User: Which surface of the target does this nanobody cover? The target is a CoA-binding protein from Candidatus Thermoplasmatota, possibly just one domain of it.

Target sequence: MALITQPQQVRRIAREAEVVAVVGMSLNRERSSYNIADRVRGLYRMYYVNPVYAGEEVRGETILSSLREVPEHIDIVDVFRNPRHVAPIMEEAVAVGGDVVWLQPGSESPEVIDAYRDKIDIIAHACLGVVVAGLS

Starting nanobody: QVQLVESGGGLVQPRGSLRLSCAASGFTFGLLEASWYRQAPGKEREMVSTIIFFKGRTNYSDSVKGRFTISRDNAKNTVYLHMNSLKPEDTAVYYCNARGLFEDPWGQGTQVTVSS

Predicted complex (target, then binder):
Amino acid sequence: MALITQPQQVRRIAREAEVVAVVGMSLNRERSSYNIADRVRGLYRMYYVNPVYAGEEVRGETILSSLREVPEHIDIVDVFRNPRHVAPIMEEAVAVGGDVVWLQPGSESPEVIDAYRDKIDIIAHACLGVVVAGLS
Amino acid sequence: QVQLVESGGGLVQPRGSLRLSCAASGFTFGLLEASWYRQAPGKEREMVSTIIFFKGRTNYSDSVKGRFTISRDNAKNTVYLHMNSLKPEDTAVYYCNARGLFEDPWGQGTQVTVSS
Repeated sequence: MALITQPQQVRRIAREAEVVAVVGMSLNRERSSYNIADRVRGLYRMYYVNPVYAGEEVRGETILSSLREVPEHIDIVDVFRNPRHVAPIMEEAVAVGGDVVWLQPGSESPEVIDAYRDKIDIIAHACLGVVVAGLS
Repeated sequence: QVQLVESGGGLVQPRGSLRLSCAASGFTFGLLEASWYRQAPGKEREMVSTIIFFKGRTNYSDSVKGRFTISRDNAKNTVYLHMNSLKPEDTAVYYCNARGLFEDPWGQGTQVTVSS
């Protein structure tokens, strides 16, 4: 379990993932968390997790209340949240056995990273959409 | 100046084959996804095939599955539609669409006509 910083490792994870759970996606189309998360739609098998919007739909998919409701193994937990709210997400990701937590820009906290880097693999300081667009 | 240019359309006999090309330029990053759509006279534009660029994963409408193949050349930023066993009902203008991180353009279309 580590903080993953090597660009080739980051690219490999993005290329090989099949299941992505997006946590904290806004339904407000003017927010970057909506727009950036939406740009990778259909590239992976997507699950959307947001307790505030649980039961509503995004792109025809029902929003789940927690990672515990995702019915299959999660390759990437893709996080769009204020850093002060990220620790509970890390606990859920560890509990469900997700492979990697991807902290999108704006979701990083050095304290949270240090607390969880021995418990689950973490990517930070990178945008999944940018990485994927560069894989071709 | 994001641009998609389709080519390869034309007149073909039933059961014939064509290869359509869609050349992409001006995208800030590489392509995420590309698609072929078609529109026959008096009908709604419909999806024909899609490809996810970094994985090569493809999807097809039921009407073309087994007859058409979508492929890509990453080095050339080009998408192909290989059309086999063509039928008169495949007659349409074929449009390319591509999705980048910031871009979602359409091409101008290329006519495919299948005559008896």

Expert: It covers a patch of helices and loops, with hydrophobic residues such as the target's L43, Y44, V130 and V132 alongside the charged R15, E18, R39 and R41. Every structure and outcome here comes from prediction rather than experiment. Numbering runs sequentially along each chain, without an antibody scheme.

User: What does L101->W do in the binder's CDR3?

Expert: The modelled interface deteriorates. Leucine packs against target R39, G129 and V130, and its backbone hydrogen-bonds to R39. Tryptophan keeps all this and reaches target I36 and C127, but binder R57 and N74 lose contacts elsewhere. The bulky ring may shift the binder's seating, so touching more residues need not help.

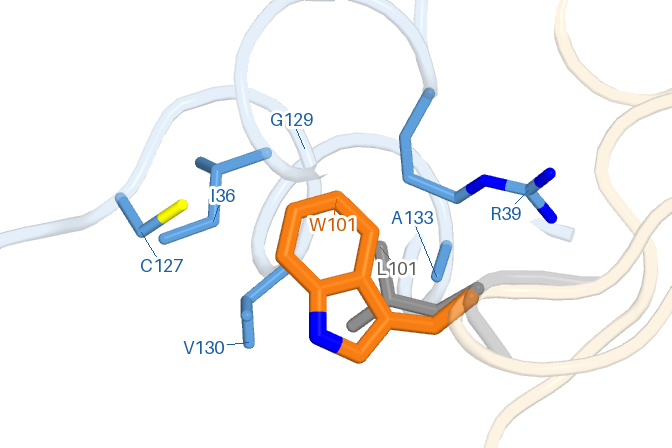
L101->W near target R39, G129 and V130, with the old side chain gray, the new one orange and target residues blue. The close-ups each come from a single predicted structure, whose polar contacts are dashed; the description keeps to bonds found in a majority of the models.

User: How about I52->G/K55->R/R99->Q/L101->V?

Expert: This variant is predicted to impair binding severely, and it has no reliable pose. Originally, binder I52 rests on target L43, K55 pairs with target E18, and R99 and L101 engage target R39. Trimming hydrophobic side chains could leave gaps, but no single edit can be blamed.

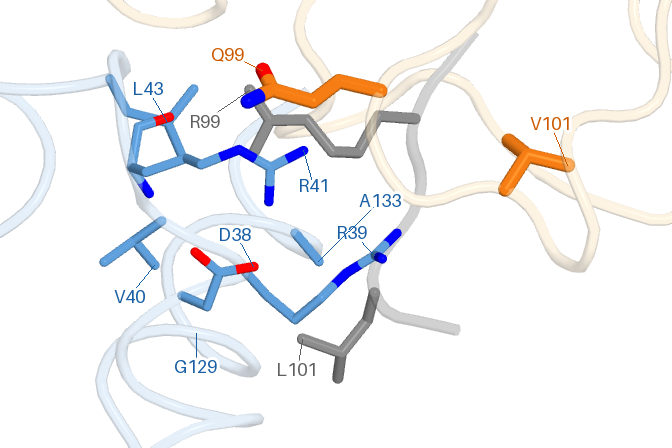
R99->Q and L101->V, overlaid on the earlier pose near target R39, R41 and G129.

User: And G30->M/I52->L/F54->Y/L101->E?

Expert: The modelled interface deteriorates sharply, leaving no dependable placement. Binder G30 normally makes a backbone hydrogen bond with target A133, while I52, F54 and L101 supply hydrophobic packing. Crowding at 30 or a charge beside target V130 could be costly, though these effects cannot be separated.

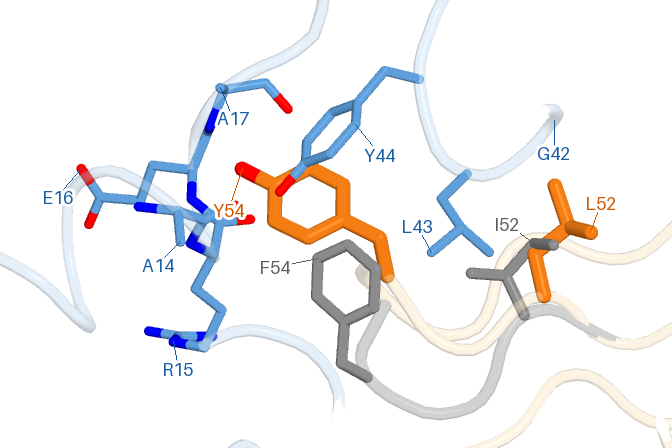
F54->Y and I52->L, superimposed on the earlier pose beside target R15, L43 and Y44.

User: What happens with R57->K in CDR2?

Expert: Predicted binding is essentially unchanged. Arginine hydrogen-bonds to the backbone of target G42 and L43, whereas lysine finds no lasting partner. Binder K55 picks up a bond to L43, which may compensate. The starting sequence remains the best design so far.

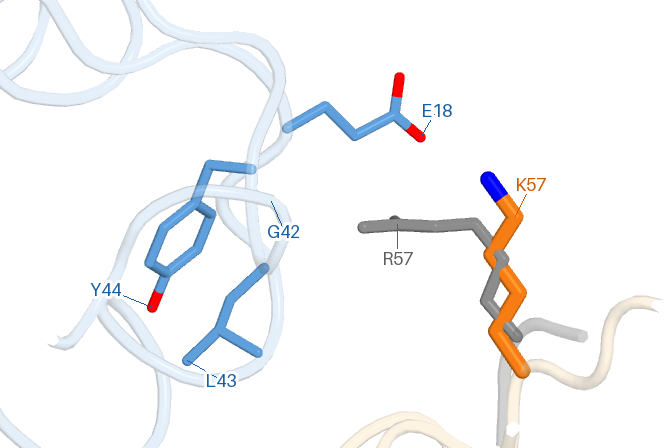
R57->K near target G42 and L43.

User: What about F54->P, in the same loop?

Expert: It is predicted to impair binding. Phenylalanine lies against target R15, L43, Y44, V132 and L135, and proline retains only L43 and V132. Its small ring probably underfills this largely hydrophobic pocket, and it may also constrain the loop.

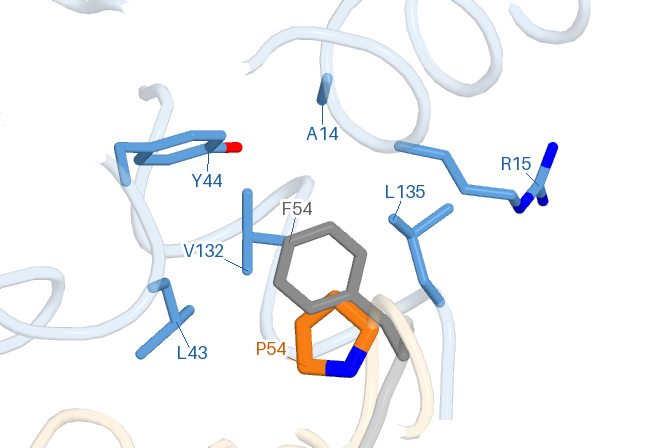
F54->P among target R15, L43, Y44, V132 and L135.

User: And F54->R?

Expert: Here the modelled interface deteriorates drastically, with no credible pose. Arginine is large, but it would bring a positive charge into the phenylalanine's greasy pocket, next to target R15. Together with proline, this suggests that the site needs both bulk and hydrophobicity.

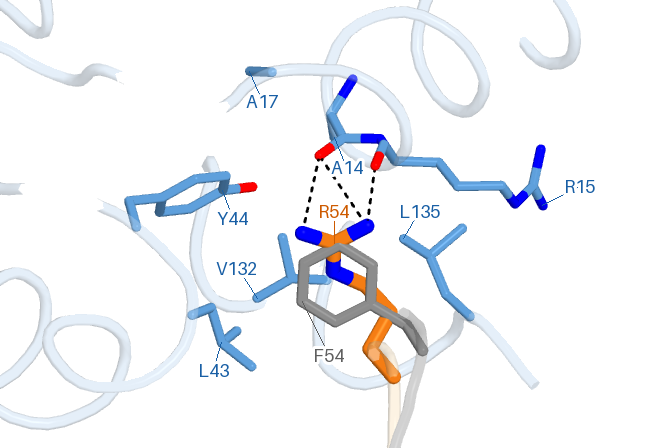
R54 replacing F54 near target R15, Y44 and L135.

User: How does R99->K fare in CDR3?

Expert: Binding is predicted to weaken. Arginine hydrogen-bonds to the backbone of target R39 and R41 and packs against R41, despite their like charges. Lysine only grazes R39, and binder F29 and G30 lose their contacts with target A133. The charge is the same, so arginine's broad, hydrogen-bonding guanidinium group is probably what matters.

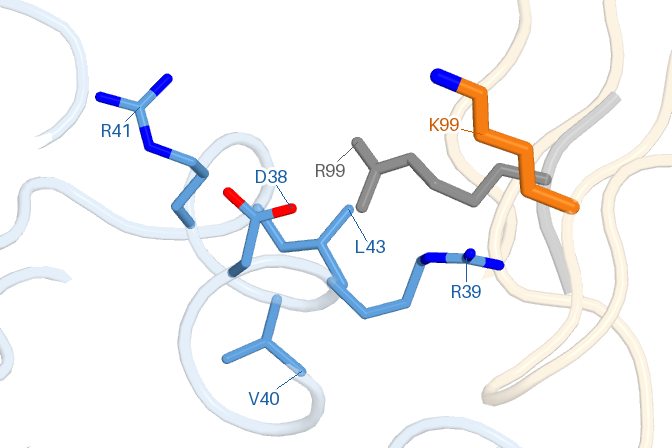
R99->K beside target R39 and R41.

User: What comes of L32->N/I52->N/F54->Y/R99->Y?

Expert: A large deterioration of the modelled interface, with no trustworthy pose. Binder L32 ordinarily packs against target L43, V132 and A133, and I52 also covers L43. Polar asparagines probably suit that surface poorly, but F54's packing and R99's hydrogen bonds are at stake too, so the cause is unresolved.

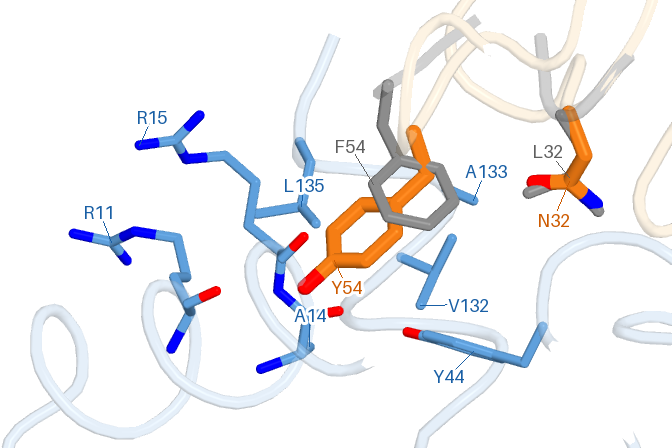
F54->Y and L32->N, placed on the earlier pose near target Y44, V132 and A133.

User: What does D104->E do in CDR3?

Expert: The modelled interface improves. Aspartate has no stable contact, while glutamate forms salt bridges with target R39 and R41. Its extra methylene plausibly brings the charge within reach. Binder R57 gives up its backbone partners and N74 leaves target S136, yet this variant becomes the best design so far.

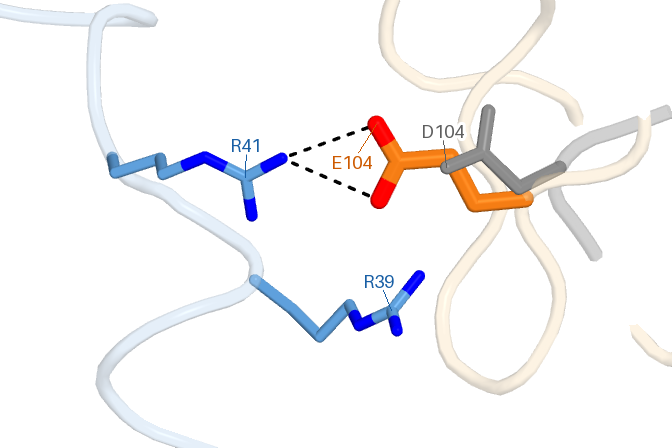
D104->E with target R39 and R41.

User: On that background, what about K55->N in CDR2?

Expert: The edit is predicted to impair binding. Lysine forms a salt bridge with target E18, hydrogen-bonds to the backbone of R15 and A17, and lies along Y44. Asparagine merely brushes target L43, and a salt bridge between binder R57 and E18 also disappears. Both length and positive charge seem useful here, so K55 stays.

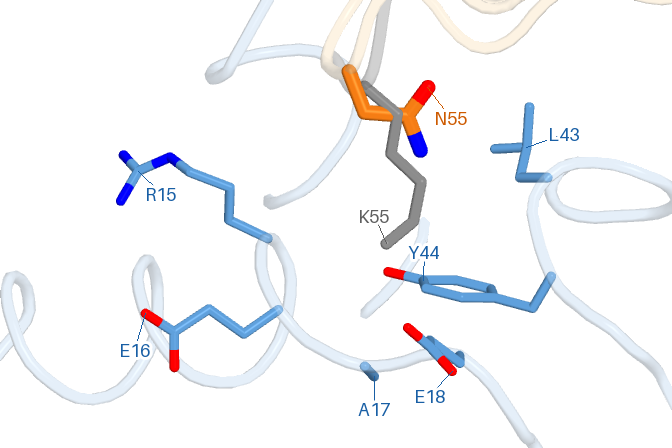
K55->N near target R15, A17, E18 and Y44.

User: And G30->L/I52->L/F54->Q/E103->D?

Expert: Predicted binding falls steeply, and no pose is convincing. Beforehand, binder G30 skims target A133, I52 covers target L43, and the backbone of E103 bonds to target R39. Putting polar glutamine in F54's pocket is a plausible culprit, given the single edits there, but this variant does not isolate it.

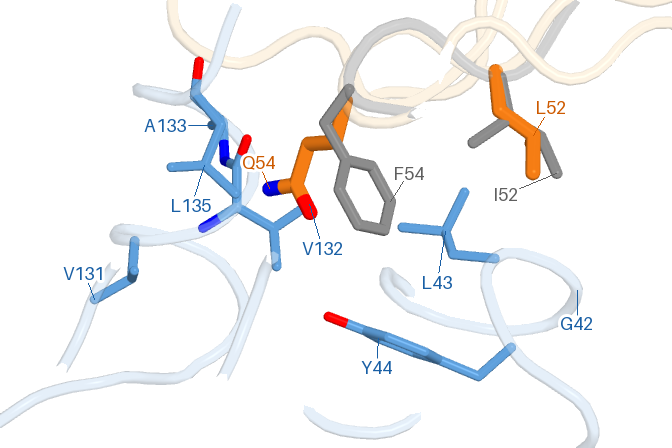
F54->Q and I52->L, mapped onto the earlier pose near target L43, Y44 and V132.

User: How does F102->D turn out in CDR3?

Expert: It is predicted to improve binding. Phenylalanine hardly meets target R39, whereas aspartate forms a salt bridge with it. An acid appears to suit this positive edge better than a loosely engaged ring. The best design so far now carries F102->D/D104->E.

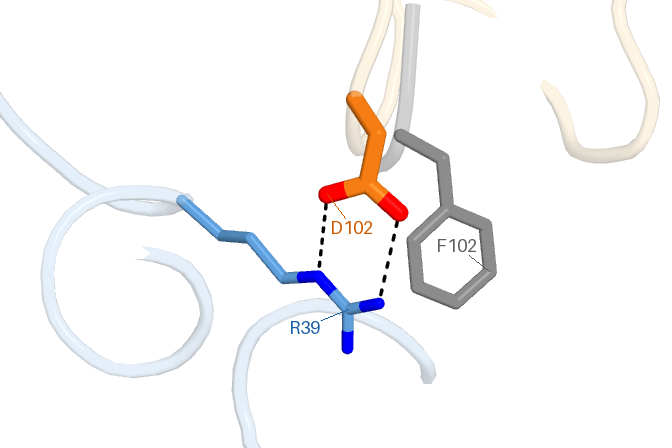
F102->D beside target R39.

User: What about L32->I/I52->V/R99->E/L101->I?

Expert: The modelled interface deteriorates badly and cannot be placed with confidence. Binder L32, I52 and L101 pack against the surface spanning target L43 and V130 to A133, and their replacements may fit it differently. Glutamate at 99 looks complementary to target R41, but cannot donate arginine's side-chain hydrogen bonds. Any of these edits could contribute.

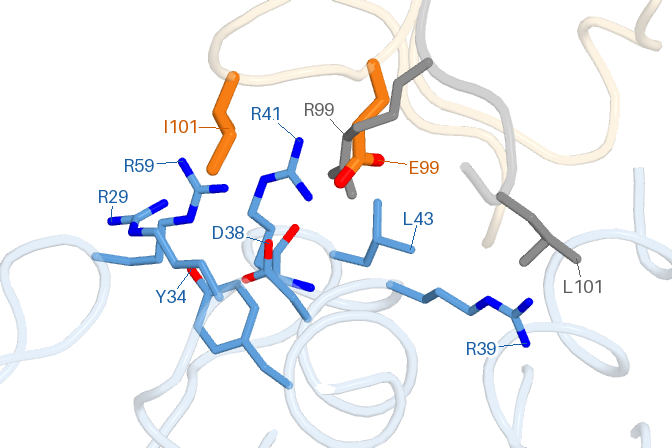
R99->E and L101->I, overlaid on the earlier pose near target D38, R39 and R41.

User: What does E103->G do in CDR3?

Expert: It is predicted to impair binding and is not kept. In this background the glutamate has no persistent contact, and glycine only skims target R39. The changes lie elsewhere: binder D102 loses its salt bridge, K55 loses its bond to target R15, and E104 approaches the like-charged target D38. Binder L32 and R99 gain packing against R39, apparently too little to compensate. Glycine may let the loop rearrange.

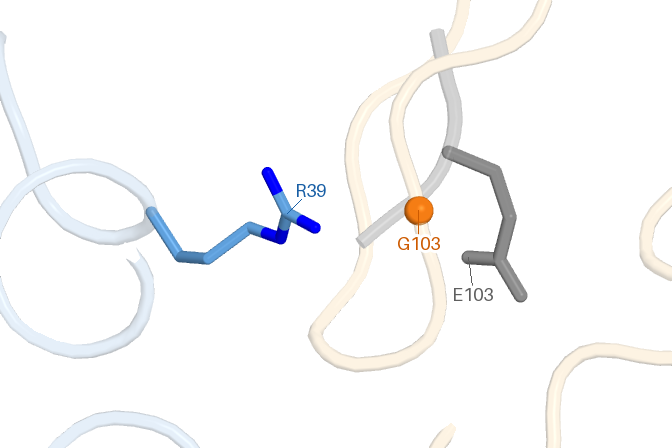
E103->G near target R39.

User: And F29->Y/E33->M/G100->S/E103->G?

Expert: The modelled interface improves, and the whole set is kept. In CDR1, F29 only grazes target A133, whereas tyrosine packs against target V130. Binder residue 33 touches target L43 only lightly, before and after. In CDR3, serine at 100 makes a backbone hydrogen bond to target R39, where glycine has no steady contact in this background.

E103->G comes with the same surrounding gains and losses as it does alone, including the loss of D102's salt bridge. The other edits apparently offset that cost or change its effect, but none can be credited individually.

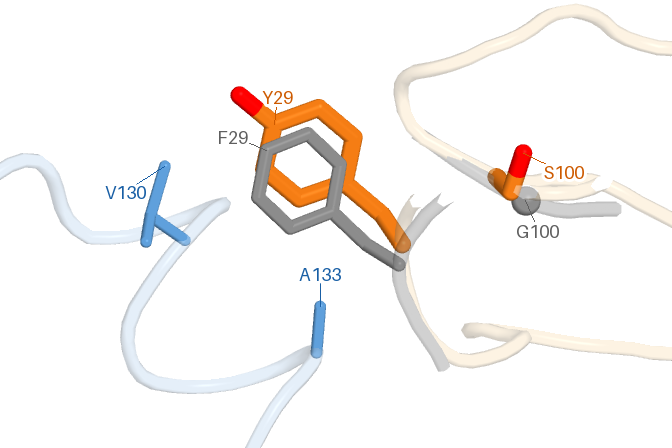
F29->Y and G100->S, shown with target V130 and A133.

User: Which design is best overall?

Expert: The one carrying F29->Y/E33->M/G100->S/F102->D/E103->G/D104->E. It is predicted to bind far better than the starting nanobody, and its interface is modelled with confidence.

Final sequence: QVQLVESGGGLVQPRGSLRLSCAASGFTYGLLMASWYRQAPGKEREMVSTIIFFKGRTNYSDSVKGRFTISRDNAKNTVYLHMNSLKPEDTAVYYCNARSLDGEPWGQGTQVTVSS

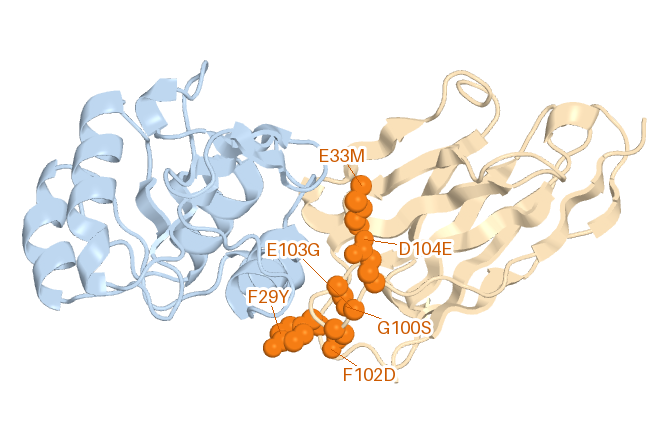
The final complex, with the target pale blue, the binder pale orange and side chains that differ from the start as orange spheres.

User: So what does this target want from a binder?

Expert: The predictions favor hydrophobic cover with specific polar contacts around it. Binder F54 supplies a large nonpolar ring for the pocket around target Y44 and L135. Binder L32 and I52 cover target L43, although neither is tested alone, and Y29 and L101 pack against target V130.

At one edge, a long positive side chain at binder 55 reaches target E18, while 57 tolerates lysine or arginine. At the other, the predictions favor arginine at 99 to bond to the backbone of target R39 and R41, and acids at 102 and 104 nearby. Of those acids, only E104 retains a salt bridge in the final model, with R41.

They disfavor proline or arginine at 54, asparagine at 55, lysine at 99, tryptophan at 101, glycine at 103 without its accompanying edits, and replacing several of the central packing residues at once.